# Tuning a nanobody against a PilZ domain-containing protein

The target was a PilZ domain-containing protein from Microbacteriaceae, possibly a single domain of it: MTTTRPDEIRPDKATPTEPLAYPVPFLFDRSAPPRYRLRNASLETLTGIRFSLLGAGSMPVQAPITLGPGETAEIRIHGNDLARSTVLVVRWHRDNGDEYLWRASF

The starting nanobody, numbered sequentially rather than by an antibody scheme: EVKLVESGGGLVQPGGSLRLSCAASGFTVSILVMGWYRQTPGKQRDLVADIELGGTTGYGDSVKGRFTISRDNTKNTVYLQMNSLKPEDTAVYYCAALVPSDSRKLYWGQGTQVTVSS

Predicted starting complex, target first:
């Protein structure tokens, strides 16, 4: 079954035999360095949202955050050549308790 | 059942080296990203390094130049070569794997202790 996120997904009557792909729920706005924004573009509340850098650059240590649907977090990340040198790693939990990861380019 | 098993931890003096291994089993698809995290008591797990299926690596700033991550896709095994170890590298090191079937779901190993002490 192919569904769009704006419409309700019809769950199978039984445990899924083939899980649906879970799209990255974030939009990452890079337009105003060193201020970056991460928006939860999903219909779920996402919890335990954590940020790490791989490569050059720096950001403040942050407590995990929660974003409800449509909500935005601002992250200050400093660096001279982040697009070539650095990956932002975002981890979060869905309400099923599982942890997820996205490697975001700059 | 999906399983990640770390090995290679231990006690080493400052300036020494260790090589960690993590063998993944029970995965029916290629693992997109394998990585190493570390944790000290009372703190969050910190990302140390990861490596994508295609070989692209990333390192945390505090280990860049000292640690090297590599993977053997035929064995579903990731390695972390840790050189020039410092007391600050003391932690439990956890292997992590990202699989495509759950689209970004992260799986964890049980951890292996690394202690850097004179």
């Amino acid at each position: 079954m192919t569904t769009t996120r704006p419409d309700e997904i019809r769950p199978d009557k039984a445990t899924p035999t083939e899980p649906l792909a879970y799209p990255v729920p974030f939009l990452f706005d890079r337009s105003a360095p060193p201020r970056y924004r991460l928006r939860n573009a999903s219909l779920e509340t996402l919890t335990g949202i954590r940020f790490s850098l791989l490569g050059a650059g720096s950001m403040p240590v942050q407590a995990p955050i929660t974003l409800g649907p449509g909500e935005t977090a601002e992250i200050r990340i400093h660096g001279n050549d982040l697009a070539r040198s650095t990956v932002l790693v975002v981890r979060w939990h869905r309400d099923n308790g599982d942890e997820y990861l996205w490697r975001a380019s700059f | 059942e999906v399983k990640l098993v770390e090995s290679g931890g231990g006690l080493v003096q400052p300036g020494g080296s260790l090589r960690l291994s993590c063998a993944a089993s029970g995965f029916t698809v290629s693992i997109l990203v394998m990585g190493w995290y570390r944790q000290t008591p009372g703190k969050q797990r910190d990302l140390v390094a990861d490596i994508e299926l295609g070989g692209t690596t990333g390192y945390g700033d505090s280990v860049k130049g000292r640690f090297t991550i590599s993977r053997d896709n035929t064995k579903n095994t990731v390695y972390l070569q840790m050189n020039s170890l410092k007391p600050e590298d003391t932690a439990v090191y956890y292997c992590a794997a990202l699989v495509p079937s759950d689209s970004r779901k992260l799986y964890w190993g049980q951890g292996t202790q690394v202690t850097v002490s004179s």

Nothing was tested at the bench, so every structure and every effect on binding here is a computed prediction.

## Round 1: G58→L

The G58→L mutant was predicted to bind far less avidly than the starting design. In the binder's CDR2 loop, G58 had only grazed target L54 and R103, and with leucine there, no reliable bound arrangement emerged. Glycine permits backbone shapes that other residues resist, but the contacts did not reveal the cause. The start remained the working design.

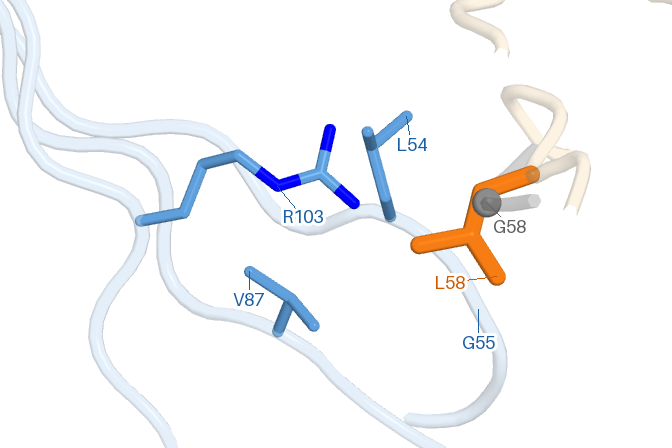
G58→L near target L54, G55, V87 and R103, with the old side chain in gray, the new one in orange and target residues in blue. Only one of the repeated predictions is pictured each time, with dashes for its possible hydrogen bonds; some don't hold up in repeat predictions, and the text doesn't count them.

## Round 2: R104→M

The R104→M variant's predicted affinity decreased, and it was set aside. In the binder's CDR3, R104 had rested against target V24 and L101 and made a backbone-to-backbone hydrogen bond with the latter. The variant could not be placed confidently on the target. Methionine is long and flexible too, which suggests that arginine's charged, hydrogen-bonding tip mattered.

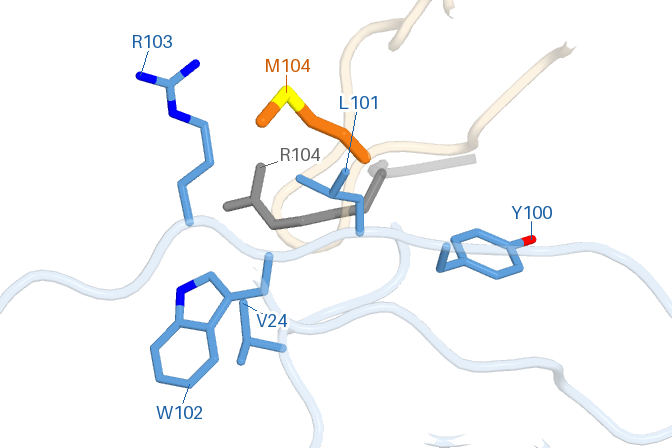
R104→M beside target V24, Y100, L101, W102 and R103.

## Round 3: R104→Y/K105→R

Modelled binding with R104→Y/K105→R worsened sharply, and neither mutation was kept. Binder K105 had lain against target D98 and Y100, forming a salt bridge with the aspartate, right beside the contacts of binder R104. No convincing complex emerged. Arginine preserved the charge at 105 while tyrosine removed it at 104, but their effects could not be separated.

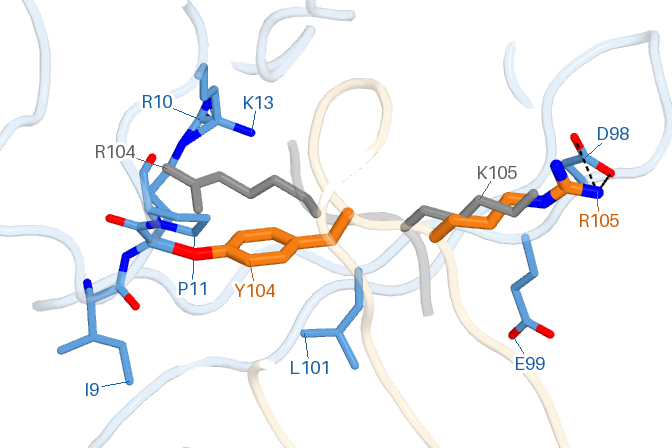
R104→Y/K105→R with nearby target residues, including R10, K13, D98, E99 and L101.

## Round 4: G58→L/L98→P

The G58→L/L98→P mutant was expected to bind much more weakly than the working design, and was dropped. Binder L98, in CDR3, had touched target L101, while binder G58 had made only glancing contact. The variant's placement was uncertain. Proline could have distorted the base of CDR3, but G58→L alone had already been very costly.

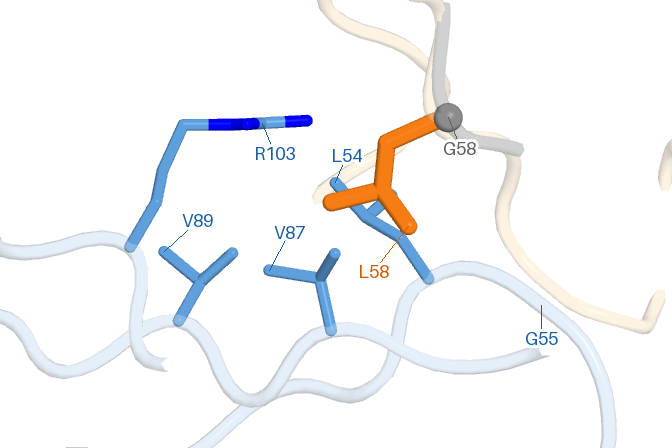
G58→L from the double mutant, laid onto the earlier design's pose near target L54, G55, V87, V89 and R103.

## Round 5: M34→V

The M34→V variant's computed affinity increased, making it the new working design. Neither residue at this CDR1 position made lasting contact with the target. Elsewhere, binder D50 gained contact with target L54, binder V33 lost contact with target R103, and binder S103 lost both its contact with target A21 and its hydrogen bond to the target's Y22 backbone.

These shifts do not readily explain the gain. Residue 34 usually points into a nanobody's core, so the smaller, branched valine may have adjusted how the loops sat.

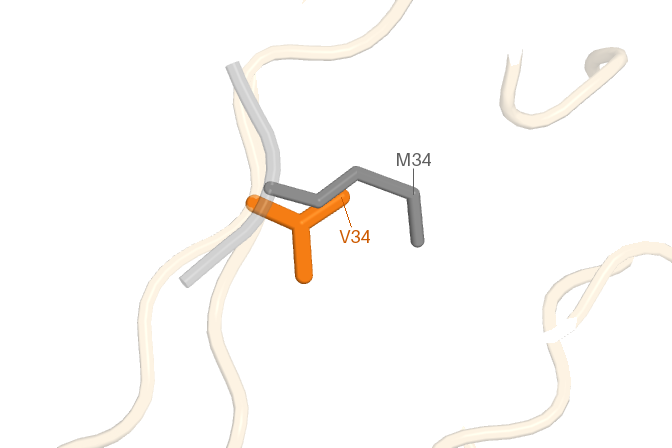
M34→V, with no target residue close enough to be drawn.

## Round 6: D50→N/L106→V

Binding with D50→N/L106→V was predicted to worsen greatly, so the pair was discarded. Binder D50, in CDR2, had touched target L54 and formed a salt bridge with target R103. Binder L106, in CDR3, had nestled among target R91, E99 and L101, its backbone hydrogen-bonded to that of E99. The variant had no dependable pose. Asparagine removed a charge and valine shortened a hydrophobic side chain, and either could have been responsible.

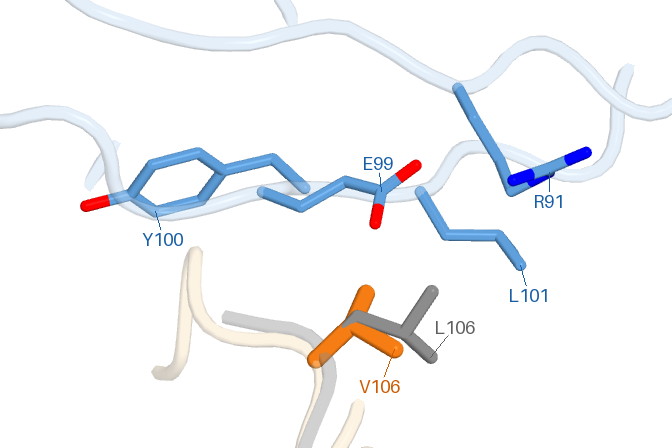
L106→V from the double mutant, overlaid on the earlier design's pose beside target R91, E99, Y100 and L101.

## Round 7: G58→L

The G58→L mutant, now built on V34, was predicted to bind about as avidly as the working design. Where glycine had only brushed target L54, leucine settled against target L54 and V87. The added hydrophobic contact brought no clear benefit, and the mutation was not carried forward.

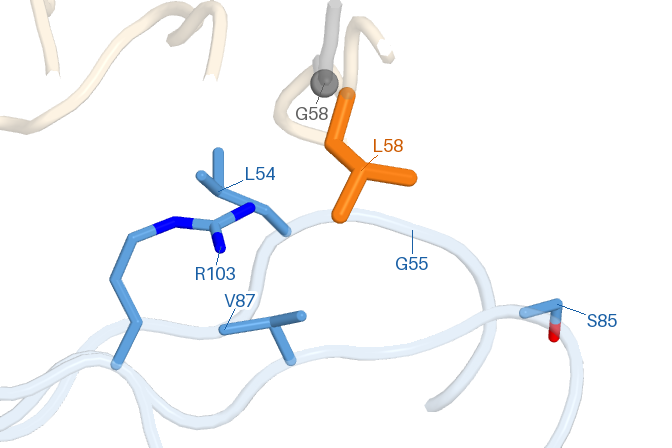
G58→L near target L54, G55, S85, V87 and R103.

## Round 8: D50→A

The D50→A variant's modelled affinity fell steeply, and aspartate stayed. Binder D50 had paired with target R103 and touched target L54, whereas the variant could not be positioned reliably. Alanine cannot form a salt bridge, so this single mutation pointed to the charge pair as an important anchor.

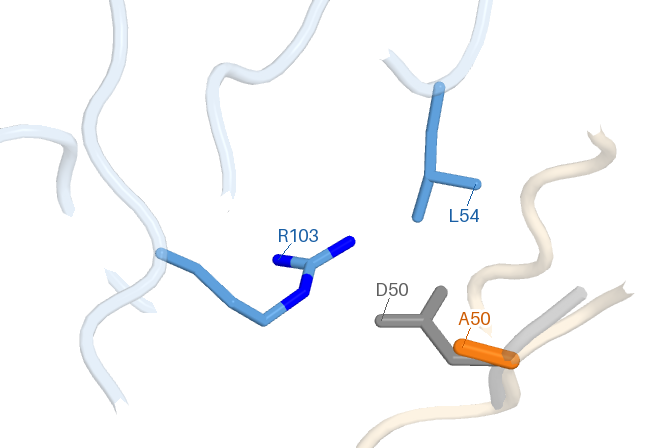
D50→A laid onto the earlier design's pose, with target L54 and R103.

## Round 9: P100→D

Predicted binding with P100→D improved, and the mutation joined V34 in the working design. Neither proline nor aspartate at this CDR3 position engaged the target consistently. Binder V33 regained its contact with target R103, while binder L98 lost its contact with target L101. The benefit was probably indirect, perhaps because removing proline's ring let the loop take a more suitable shape.

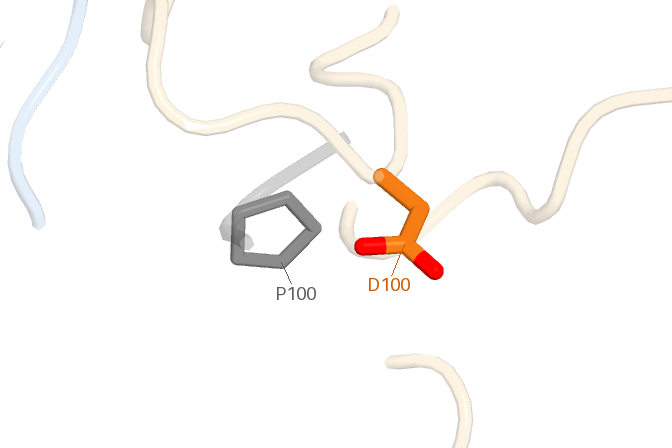
P100→D with the old binder laid onto the new pose and no target residue near enough to show.

## Round 10: D50→F

The D50→F mutant was expected to bind far less tightly than the working design, and was rejected. Phenylalanine lay against target L54 and V89, but the salt bridge to target R103 was gone. Binder L47 also lost its contacts with target L54 and V89, and binder Y59 lost its backbone hydrogen bond to target G55. The ring seemed to displace a neighbor from a patch already covered, while giving up the charge that asparagine and alanine had also lacked.

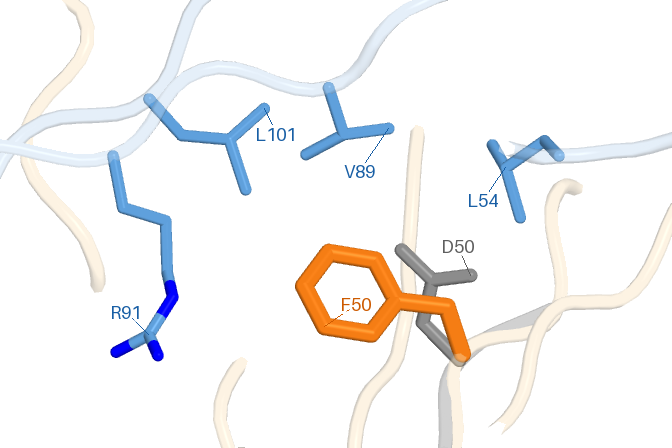
D50→F with the old binder laid onto the new pose, near target L54, V89, R91 and L101.

## Round 11: G58→L

With V34 and D100 in place, the G58→L variant's predicted affinity increased, and it became the working design. Leucine again replaced a glancing contact with target L54 by packing against target L54 and V87, a natural match of hydrophobic side chains.

Those same contacts had brought no clear gain in round 7, so they cannot be the whole explanation. One mutation had now been very harmful, neutral and helpful in the predictions, depending on residues that made no steady contact with the target.

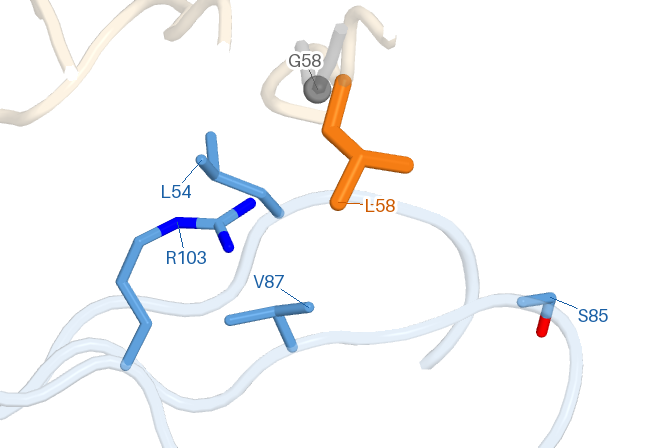
G58→L beside target L54, S85, V87 and R103.

## Round 12: L58→D/S103→M

Computed binding with L58→D/S103→M worsened, and the working design stood. Binder D58 still touched target L54 and gained a salt bridge with target R103, but let go of target V87. In CDR3, serine had skimmed target Y22 and Y100, whereas methionine leaned on target A21. Next door, binder D102 lost its contact with target A21 and its backbone hydrogen bond to target Y22. The new salt bridge apparently did not offset the losses, though neither mutation could be blamed alone.

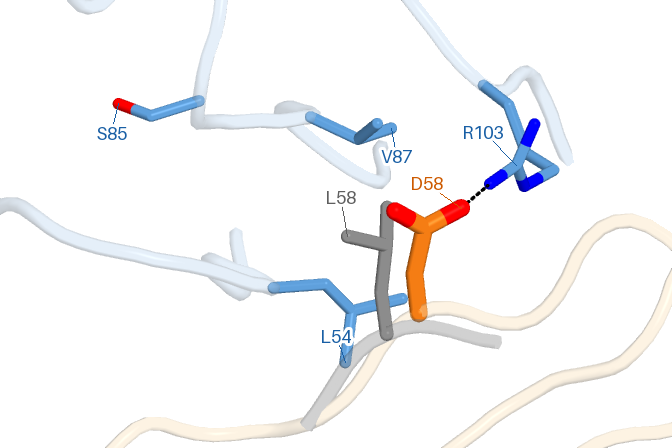
L58→D near target L54, S85, V87 and R103.

## Round 13: S101→L

The S101→L mutant was predicted to bind much as the working design did, and was not retained. This CDR3 serine had no persistent target contact, and leucine only just reached target Y22. Binder L106 picked up a contact with target Y100. The larger side chain seemed to find too little surface to make a difference.

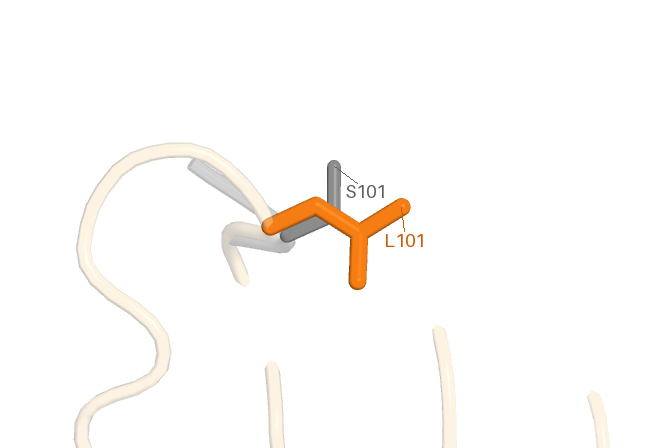
S101→L, with no target residue within drawing range.

## Round 14: R104→G/L106→N

The R104→G/L106→N variant's expected affinity dropped sharply, and both mutations were left behind. Binder R104 had touched target V24 and hydrogen-bonded to the backbones of target Y22 and L101. Binder L106 had sat against target R91, E99 and L101, with a backbone bond to E99. No trustworthy pose remained. Removing one side chain and making the other polar plausibly loosened this stretch of CDR3, though each mutation's share was unknown.

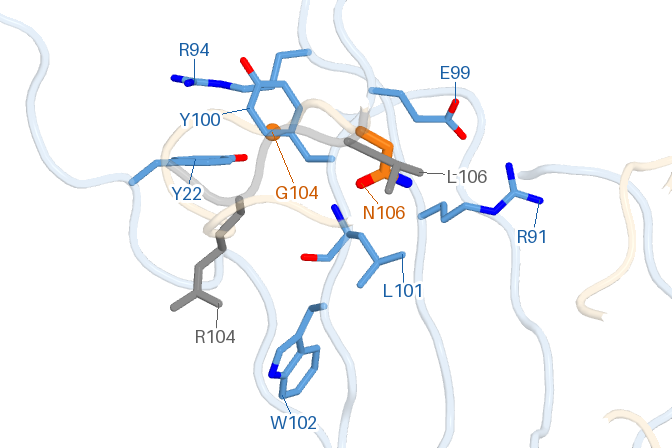
R104→G/L106→N overlaid on the earlier design's pose, with target residues including Y22, R91, E99 and L101.

## Round 15: K105→S

Binding with K105→S was modelled as far worse, so lysine stayed. Binder K105 had formed a salt bridge with target D98 and lain against target Y100, while the variant could not be seated with confidence. Serine has neither lysine's charge nor its reach, and both may have mattered.

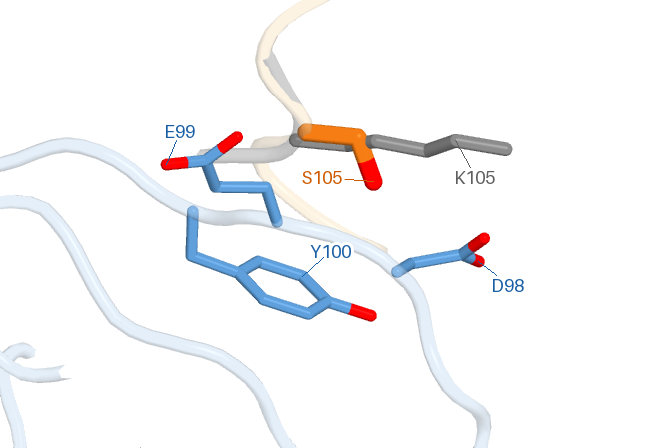
K105→S laid onto the earlier design's pose beside target D98, E99 and Y100.

## Round 16: L32→D/Y59→F

The L32→D/Y59→F mutant was predicted to bind more avidly than the working design, and both mutations were adopted. Binder position 32, in CDR1, had no stable target contact before or after. In CDR2, F59 kept tyrosine's backbone hydrogen bond to target G55, which needs no side-chain hydroxyl. Binder L98 regained its contact with target L101. That may have helped, but the contacts did not show which mutation produced the gain.

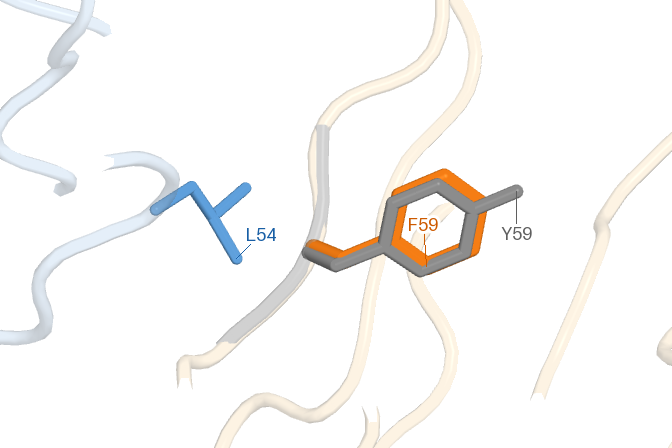
Y59→F beside target L54.

## Round 17: R104→D

The R104→D variant's predicted affinity decreased greatly, and arginine was kept. Binder D104 preserved the backbone hydrogen bond with target L101, but lost the contact with target V24 and the hydrogen bond to the target's Y22 backbone. Binder D102 also lost its backbone bond to target Y22, and binder W108 lost contact with target R91. Together with the methionine result, this suggested that the site needs both arginine's length and its positively charged tip.

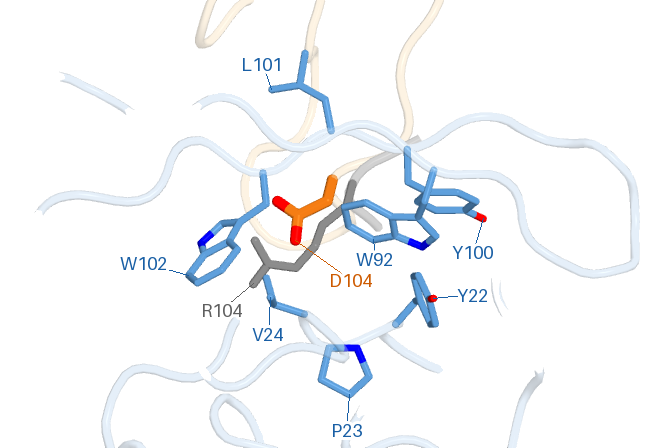
R104→D among target residues including Y22, P23, V24, Y100 and L101.

## The final design

The best design overall came from round 16. It carried L32→D/M34→V/G58→L/Y59→F/P100→D and was predicted to bind far better than the start, with a confidently modelled interface.

Its sequence: EVKLVESGGGLVQPGGSLRLSCAASGFTVSIDVVGWYRQTPGKQRDLVADIELGGTTLFGDSVKGRFTISRDNTKNTVYLQMNSLKPEDTAVYYCAALVDSDSRKLYWGQGTQVTVSS

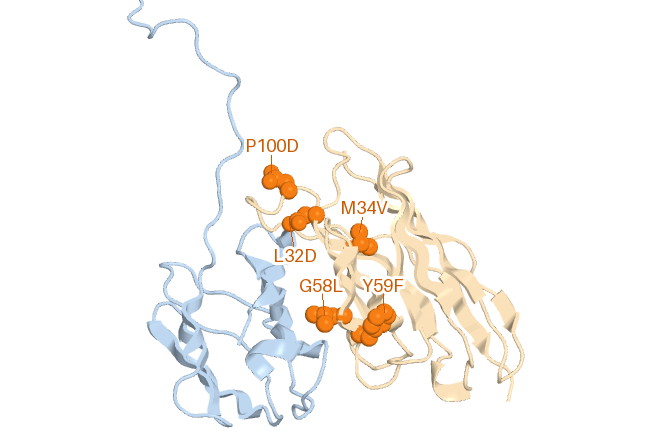
The whole final complex, with the target in pale blue, the binder in pale orange and side chains that differ from the start as orange spheres.

## What this target wants from a binder

The predictions favor a CDR3 that pairs its backbone with the target strand at E99 and L101. Along that stretch, they favor arginine at binder position 104 to reach target Y22 and V24, and lysine at 105 to meet target D98 and Y100. Binder L106 and W108 extend the contact over target R91 and E99, although L106 was only mutated alongside other residues and W108 was never varied.

In CDR2, they favor aspartate at binder position 50, which joins binder E52 in salt bridges to target R103. The target's neighboring patch of L54, V87 and V89 suits hydrophobic side chains, supplied by the binder's framework L47 and by leucine at 58. The latter helped only once binder V34 and D100 were both present, so positions outside the interface deserve attention too.

The changes to avoid, by these predictions, are removing the negative charge at binder position 50, replacing R104, shortening K105 to a small neutral residue, and adding bulk where a neighbor already covers the target.